Researcher: The target is the EIIA 2 protein of the phosphoenolpyruvate-dependent sugar phosphotransferase system from Pseudomonadota, and the binder is a nanobody.
Target sequence: MNGLCSLLKPDNVLLGISPSSKKRIFEQASQTLSLIYGLDRKEIFDGLFARERLGSTYLDHGIALPHCRLPNIKEPCCLFVKLHGELESDRPGEPAVSAFFFLIAPEEAASEHLALLASAAEVFSDDTLREKLLAASSADTFCGTLRSWCSVQPSDKA
Starting nanobody, numbered sequentially along the chain: QVQLVESGGGLVQPGGSLRLSCVDSRSGLIIIRANWYRQAPGKERELVAALYYSGSPNYADSVKGRFTISRDNAKNTVYLQMRDLKPEDTAVYYCNLSFLFAEEPDPWGQGTQVTVSS

Predicted complex (target, then binder):
Amino acid sequence: MNGLCSLLKPDNVLLGISPSSKKRIFEQASQTLSLIYGLDRKEIFDGLFARERLGSTYLDHGIALPHCRLPNIKEPCCLFVKLHGELESDRPGEPAVSAFFFLIAPEEAASEHLALLASAAEVFSDDTLREKLLAASSADTFCGTLRSWCSVQPSDKA
Amino acid sequence: QVQLVESGGGLVQPGGSLRLSCVDSRSGLIIIRANWYRQAPGKERELVAALYYSGSPNYADSVKGRFTISRDNAKNTVYLQMRDLKPEDTAVYYCNLSFLFAEEPDPWGQGTQVTVSS
Repeated sequence: MNGLCSLLKPDNVLLGISPSSKKRIFEQASQTLSLIYGLDRKEIFDGLFARERLGSTYLDHGIALPHCRLPNIKEPCCLFVKLHGELESDRPGEPAVSAFFFLIAPEEAASEHLALLASAAEVFSDDTLREKLLAASSADTFCGTLRSWCSVQPSDKA
Repeated sequence: QVQLVESGGGLVQPGGSLRLSCVDSRSGLIIIRANWYRQAPGKERELVAALYYSGSPNYADSVKGRFTISRDNAKNTVYLQMRDLKPEDTAVYYCNLSFLFAEEPDPWGQGTQVTVSS
């Protein structure tokens, strides 16, 4: 089973978010993750921003995968955010971003969490699936689309 | 400390071809983006080509149609095929890779010199 499909639930999907600034979007994502998972908002924000300063998490097709590790969590936490529009990159030559997949991972079991982020990259690199997910008008439709895709995939579900 | 090695540079006449290679010997890392940059004397480093995770390429206008970026996942190698080389392509070419869960700034190689002499 692709761990991403079980991790993303409607509460973990925000659609129609204003493309204000990277900082504002990361603040909103941190606040939402804090509410969902009971985590410290400042630790999430500081972790995400510290990782972003090391290098781009831009994947392709207007999607970025901001992520970080935190020492005080036992399970991975995620949030998908689709913008109403695009956010211009602050990095030369990098395309604008229209959606983010946030992953907050425990420091332990690093290879398992790397595989989870790689699974997210694969989902958003599949042209047909990505187009359906980005066209979803509700979080329930988004999650239903993703789960349907996972249930018919013959891939290694480790 | 840095595990990137660029190769394939050299002296070539205008109109010639070269193929640059970039090898990262580390395993278990996931590359999001592979980049080739160049820096001519007295100029700032500029992006020449990028290969995104999905395999989409992006090129600087000055090299479109002449350069091709590619990756061989089996060899963990990124290539820059350069054709129809011009004197203005003379520069040191650098490979740069971006990784998931990076804990250090994205690594740079030492570069490979390309000289196109008339």
Structures and outcomes here are all computed: they reflect how good each interface is predicted to look, and no experiment stands behind them.

Researcher: The first step changes the nanobody's CDR3, proline 105 to serine. Does that favour binding or disfavour it?

Modeller: Neither, by prediction, so the starting design remains the working design. Pro105 rests against the target's Leu54, and Ser105 hardly reaches it. Nearby, Leu100 gains a backbone hydrogen bond to the target's His67 while Phe101 loses its own. Contact with Leu54 probably contributes little.

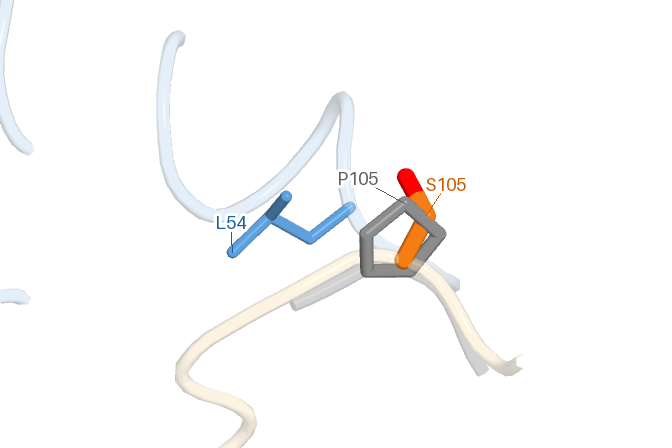
Proline 105 to serine, with the old side chain in gray, the new one in orange and the target's Leu54 in blue. Throughout, dashed lines are the polar contacts of just the one model drawn; some don't hold up in repeat predictions, and the text doesn't count them.

Researcher: Next come two CDR2 substitutions together, tyrosine 53 to arginine and serine 54 to glycine. Do they hurt binding?

Modeller: Yes, the pair is predicted to hurt it, and the working design stays. Tyr53 packs against the target's Leu59 and Ala121, and Ser54 hydrogen-bonds to its Asp60. The variant's placement at these positions is too uncertain to compare contacts. Charged arginine may suit the greasy patch poorly, and glycine has no hydroxyl, but the two effects can't be separated.

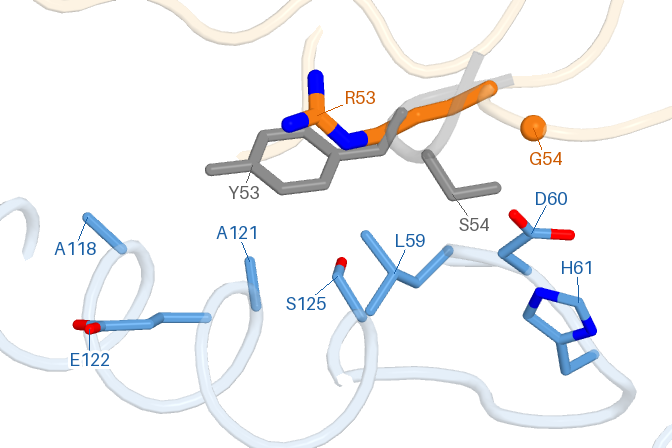
Tyrosine 53 to arginine and serine 54 to glycine, near the target's Leu59, Asp60 and Ala121.

Researcher: Back in CDR3, would the aspartate 106 to asparagine variant be preferred over the working design?

Modeller: No; neither is predicted to bind better, and the working design is kept. Asp106 only grazes the target's Leu54, Gly55 and Ser56, and Asn106 makes no steady contact. With so little touching the target here, losing the negative charge plausibly costs little.

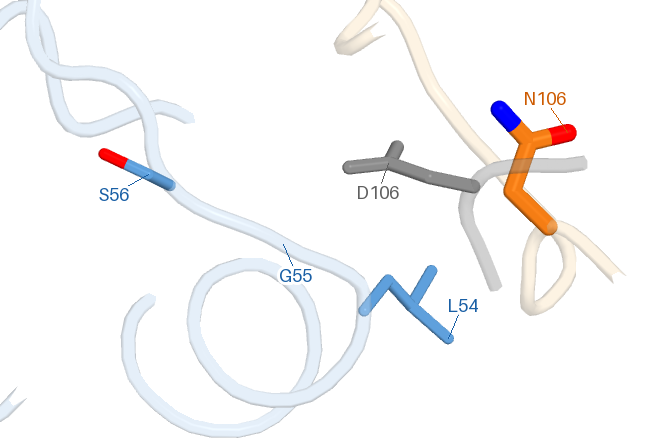
Aspartate 106 to asparagine, beside the target's Leu54, Gly55 and Ser56.

Researcher: Then CDR2 again, with tyrosine 53 to histidine and serine 56 to phenylalanine. Is binding favoured or disfavoured?

Modeller: Disfavoured, according to the prediction, so the pair is dropped. In the working design, Tyr53 covers the target's Leu59 and Ala121, while Ser56 hydrogen-bonds to Asp60. Neither new side chain is placed reliably. Phenylalanine cannot replace serine's hydrogen bond, which may matter, though histidine could equally be to blame.

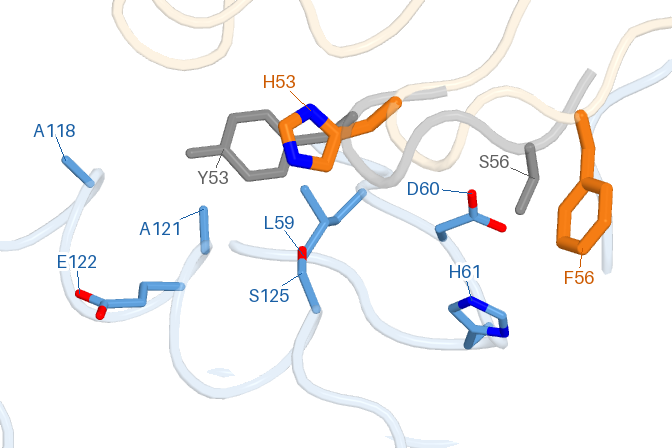
Tyrosine 53 to histidine and serine 56 to phenylalanine, near the target's Leu59, Asp60 and Ala121.

Researcher: In CDR3, do phenylalanine 99 to leucine and leucine 100 to valine, made together, hurt binding?

Modeller: Yes, they are expected to weaken it, and the working design is unchanged. Phe99 makes a backbone hydrogen bond to the target's Arg51, and Leu100 packs on its Leu117. The new contacts can't be read with confidence. Both replacements are smaller, so poorer filling of the surface is a possible reason, with no way to say which matters more.

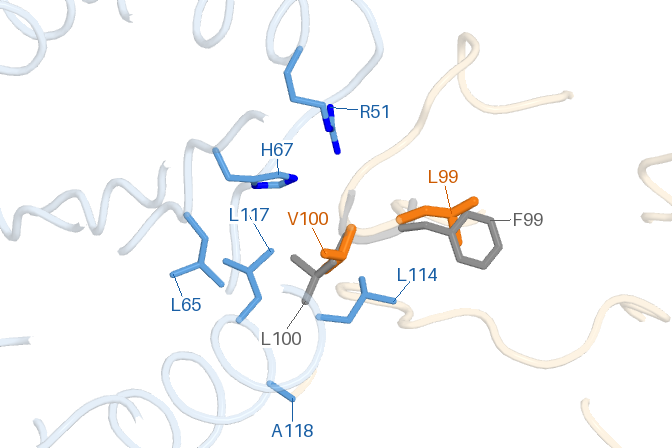
Phenylalanine 99 to leucine and leucine 100 to valine, near the target's Arg51, His67 and Leu117.

Researcher: What about leucine 100 to tyrosine on its own? Would it be preferred for engaging the target?

Modeller: No, the working design is predicted to bind far better and is retained. Leu100 sits against the target's Leu117, among other hydrophobic side chains. No trustworthy position emerges for Tyr100. A likely reason is that tyrosine is too bulky, and more polar, for a place that accepts leucine.

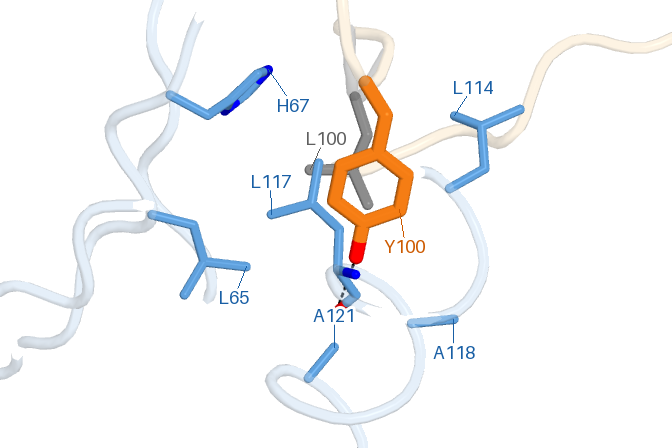
Leucine 100 to tyrosine, near the target's Leu114, Leu117 and Ala118.

Researcher: Now CDR2, tyrosine 52 to phenylalanine. Does it favour binding?

Modeller: It favours it strongly, by prediction, and becomes the working design. Phe52 keeps the packing Tyr52 had on the target's Tyr58, Asp60 and Pro95. Around it, Arg33 adds a hydrogen bond to the backbone of Pro92, Leu47 packs on Pro92, and Tyr53 gains a backbone-to-backbone hydrogen bond with Leu59. Ser54 loses its bond to Asp60. Perhaps the ring is what counts here and the hydroxyl is dispensable.

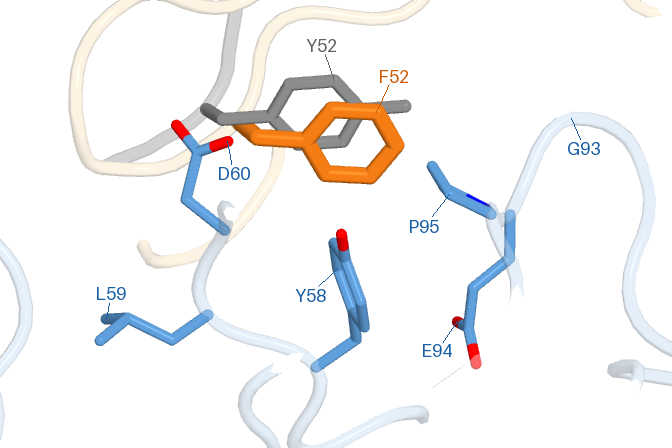
Tyrosine 52 to phenylalanine, near the target's Tyr58, Asp60 and Pro95.

Researcher: Its neighbour follows, tyrosine 53 to phenylalanine. Does that hurt binding?

Modeller: Yes, it is predicted to, so Tyr53 stays. Yet Phe53 keeps every contact of its own: the backbone bond with the target's Leu59 and the packing on Leu59, Ala121 and Ser125. The one listed loss is Gly55's backbone hydrogen bond to Asp60, which may contribute but hardly settles the matter.

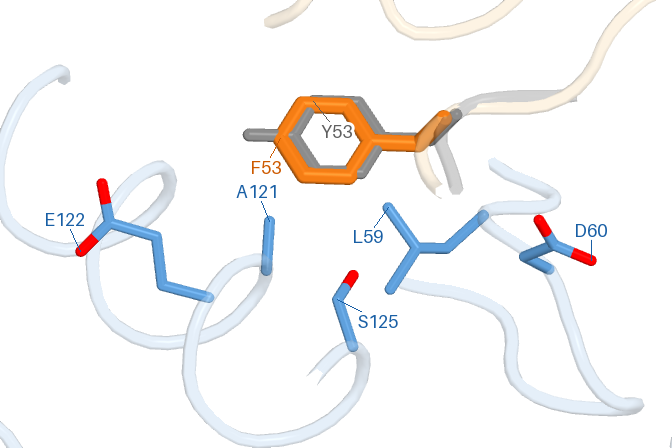
Tyrosine 53 to phenylalanine, near the target's Leu59, Ala121 and Ser125.

Researcher: In CDR1, would the arginine 33 to lysine variant be preferred over the working design?

Modeller: No, the working design is predicted to bind far better, and it stands. Arg33 forms a salt bridge with the target's Glu94 and a hydrogen bond to Pro92's backbone. Lys33 only brushes Glu94, and backbone bonds from Ser54 and Gly55 to Asp60 go too. Positive charge alone seems insufficient; arginine's larger, multi-point head group probably holds this spot better.

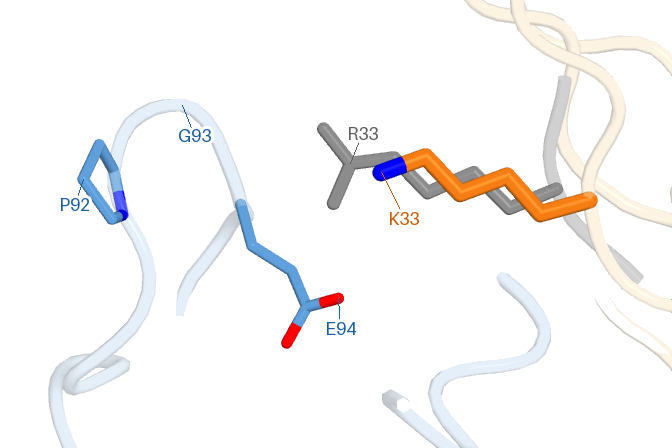
Arginine 33 to lysine, near the target's Pro92, Gly93 and Glu94.

Researcher: Next, tyrosine 53 to serine in CDR2 together with aspartate 106 to asparagine in CDR3. Favoured or disfavoured?

Modeller: Strongly disfavoured in the prediction; the pair is not carried forward. Ser53 barely meets the target's Leu59, losing the broad packing of Tyr53, and backbone bonds from Gly55 and Ser56 to Asp60 disappear. Asn106 again makes no steady contact. That change alone was neutral in an earlier design, so the small serine is the likelier culprit.

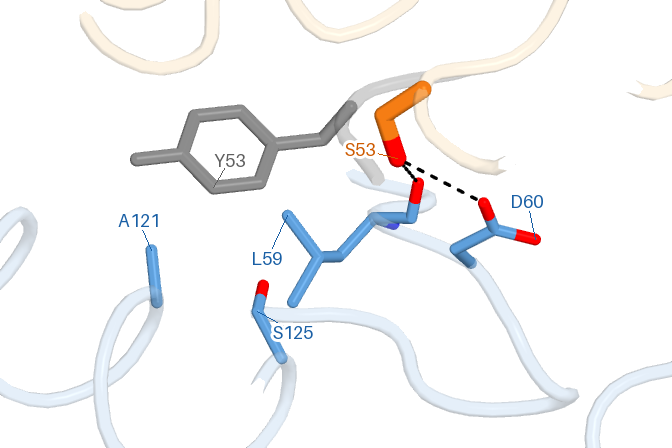
Tyrosine 53 to serine, from the step that also changes aspartate 106 to asparagine, near the target's Leu59, Ala121 and Ser125.

Researcher: At the end of CDR2, does asparagine 58 to tyrosine hurt binding?

Modeller: No, it is predicted to help, and the variant becomes the working design. Both side chains pack on the target's Gly93, so the contact list barely changes. Tyrosine's larger aromatic face may simply cover that glycine better.

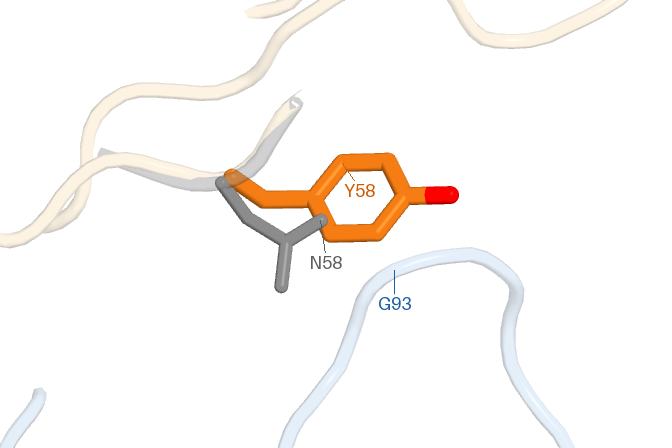
Asparagine 58 to tyrosine, beside the target's Gly93.

Researcher: Then a pair across two loops: leucine 29 to phenylalanine in CDR1 and phenylalanine 101 to glycine in CDR3. Would it be preferred?

Modeller: Yes, it is predicted to bind better and becomes the working design. Phe101 packed on the target's His67, Arg69, Leu114 and Leu117; Gly101 gives that up for a backbone hydrogen bond to His67, and Ala102 gains one to Arg51. Residue 29 has no steady contact either way. The contacts don't fully explain the gain, and the pair can't be split.

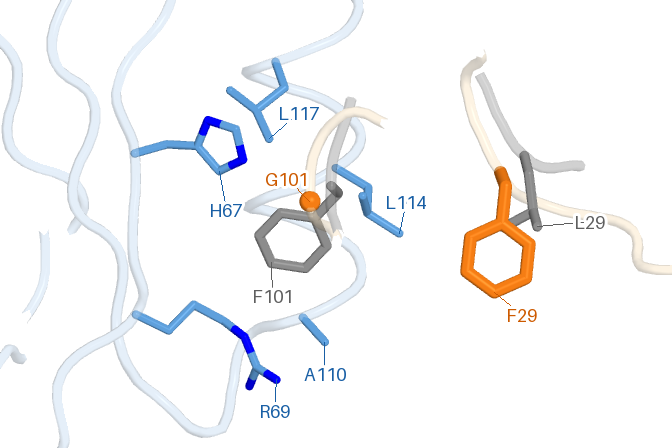
Phenylalanine 101 to glycine and leucine 29 to phenylalanine, near the target's His67, Arg69, Leu114 and Leu117.

Researcher: Now phenylalanine 52 to isoleucine in CDR2, with glutamate 103 to aspartate in CDR3. Does this favour binding?

Modeller: It disfavours it by a wide margin, as modelled, so the working design holds. Ile52 keeps Tyr58 of the target but loses Asp60 and Pro95, and Arg33's salt bridge with Glu94 vanishes. Asp103 preserves the salt bridge to Arg69. Losing the flat aromatic ring is a plausible cause, though the pair was never separated.

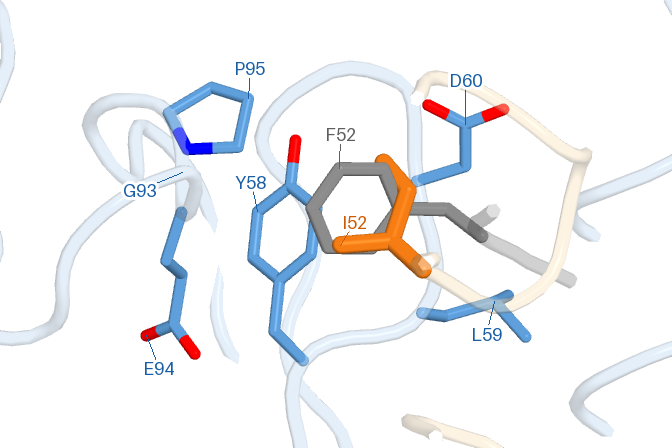
Phenylalanine 52 to isoleucine, from the step that also changes glutamate 103 to aspartate, near the target's Tyr58, Asp60 and Pro95.

Researcher: Do arginine 33 to phenylalanine and phenylalanine 52 to valine, together, hurt binding?

Modeller: Yes, severely, by prediction, and neither is kept. Phe33 packs on the target's Ser56, Gly93 and Glu94 but cannot form Arg33's salt bridge with Glu94. Val52 loses Pro95. Missing charge at 33 and a missing ring at 52 could each contribute.

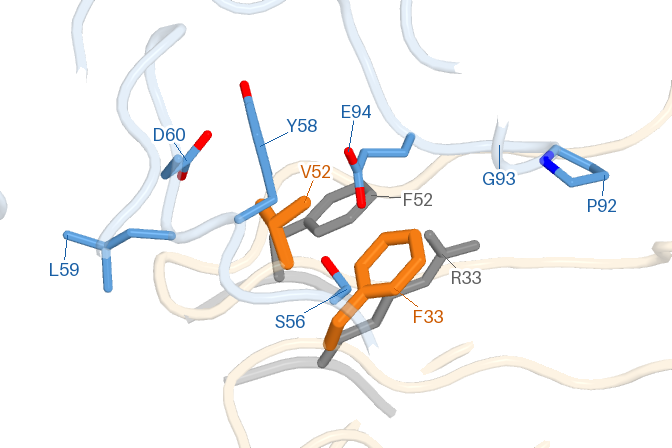
Arginine 33 to phenylalanine and phenylalanine 52 to valine, near the target's Tyr58, Pro92, Glu94 and Pro95's neighbour Gly93.

Researcher: What if phenylalanine 52 goes back to tyrosine? Would that be preferred over the working design?

Modeller: No, the working design is predicted to bind better, so Phe52 remains. Tyr52 keeps the packing and even adds hydrogen bonds to the backbone of the target's Gly93 and Glu94, while Gly55 loses its backbone bond to Asp60. The extra bonds evidently don't pay in the prediction, perhaps because burying the polar hydroxyl has a cost.

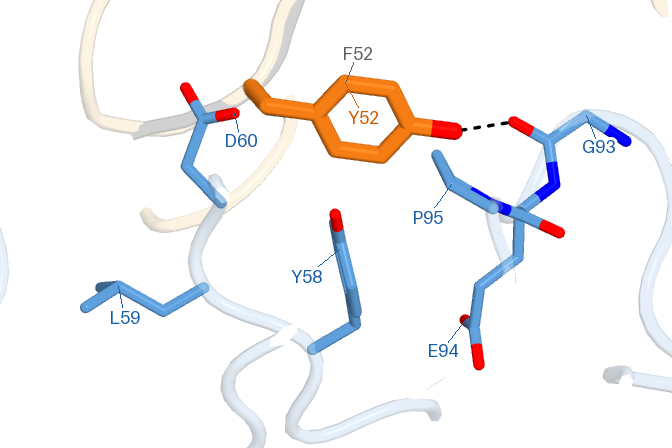
Phenylalanine 52 to tyrosine, near the target's Tyr58, Asp60, Gly93 and Glu94.

Researcher: And tyrosine 53 to phenylalanine, tried again on this newer design: favoured or disfavoured?

Modeller: Neither, it seems from the prediction, and the working design keeps Tyr53. All the contacts with the target's Leu59, Ala121 and Ser125 persist, and this time Gly55's bond isn't lost. The aromatic ring probably does most of the work here.

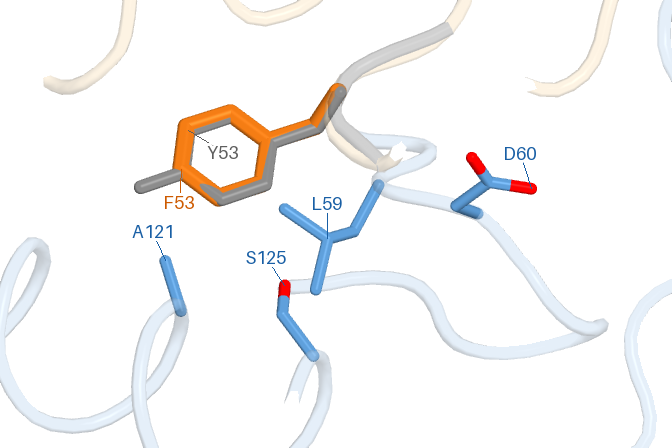
Tyrosine 53 to phenylalanine in the newer design, near the target's Leu59, Ala121 and Ser125.

Researcher: Does serine 56 to proline, also in CDR2, hurt binding?

Modeller: Yes, it is predicted to, and Ser56 is retained. Ser56 bonds to the target's Asp60 through both backbone and side chain; Pro56 has no steady contact. Proline lacks the hydroxyl, which likely explains part of the loss.

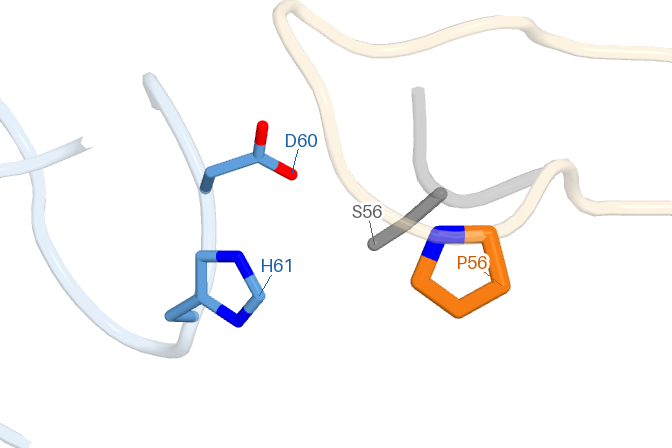
Serine 56 to proline, near the target's Asp60 and His61.

Researcher: Next, phenylalanine 52 to leucine with glutamate 104 to aspartate in CDR3. Would that variant be preferred?

Modeller: No, the working design is predicted to bind better and is kept. Leu52 still packs on the target's Tyr58, Asp60 and Pro95, but Ser54 and Gly55 lose hydrogen bonds to Asp60 and Ser125. Residue 104 scarcely touches Leu54 either way. Leucine's lack of an aromatic ring may matter, but the pair leaves that open.

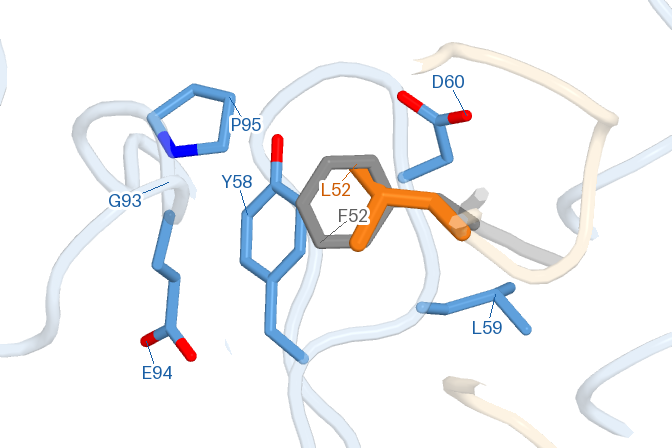
Phenylalanine 52 to leucine, from the step that also changes glutamate 104 to aspartate, near the target's Tyr58, Asp60 and Pro95.

Researcher: Which design is the overall best?

Modeller: The one carrying phenylalanine 29, phenylalanine 52, tyrosine 58 and glycine 101, predicted to be far better than the start.
Final sequence: QVQLVESGGGLVQPGGSLRLSCVDSRSGFIIIRANWYRQAPGKERELVAALFYSGSPYYADSVKGRFTISRDNAKNTVYLQMRDLKPEDTAVYYCNLSFLGAEEPDPWGQGTQVTVSS

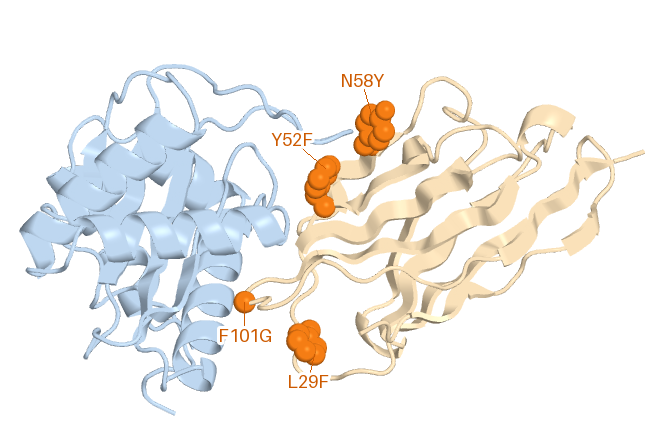
The whole final complex, with the target in pale blue, the nanobody in pale orange and the side chains that differ from the start as orange spheres.

Researcher: So what does this target want from a binder?

Modeller: The predictions favour arginine at 33, facing the target's Glu94; lysine falls far short, and phenylalanine fails in a pair. At 52 they favour phenylalanine: tyrosine does worse, as do isoleucine, valine and leucine in pairs. Position 53 wants an aromatic ring against Leu59 and Ala121, with tyrosine the safer choice; avoid serine, and probably arginine and histidine. Keep serine at 56 for Asp60, and tyrosine at 58 over Gly93. In CDR3, leucine at 100 suits Leu117, and tyrosine there is best avoided. Glycine at 101 is favoured only alongside phenylalanine at 29, with the credit unresolved. An acid at 103 can pair with Arg69, though aspartate was seen only in a losing pair. Positions 105 and 106 look tolerant, judging by one neutral substitution at each.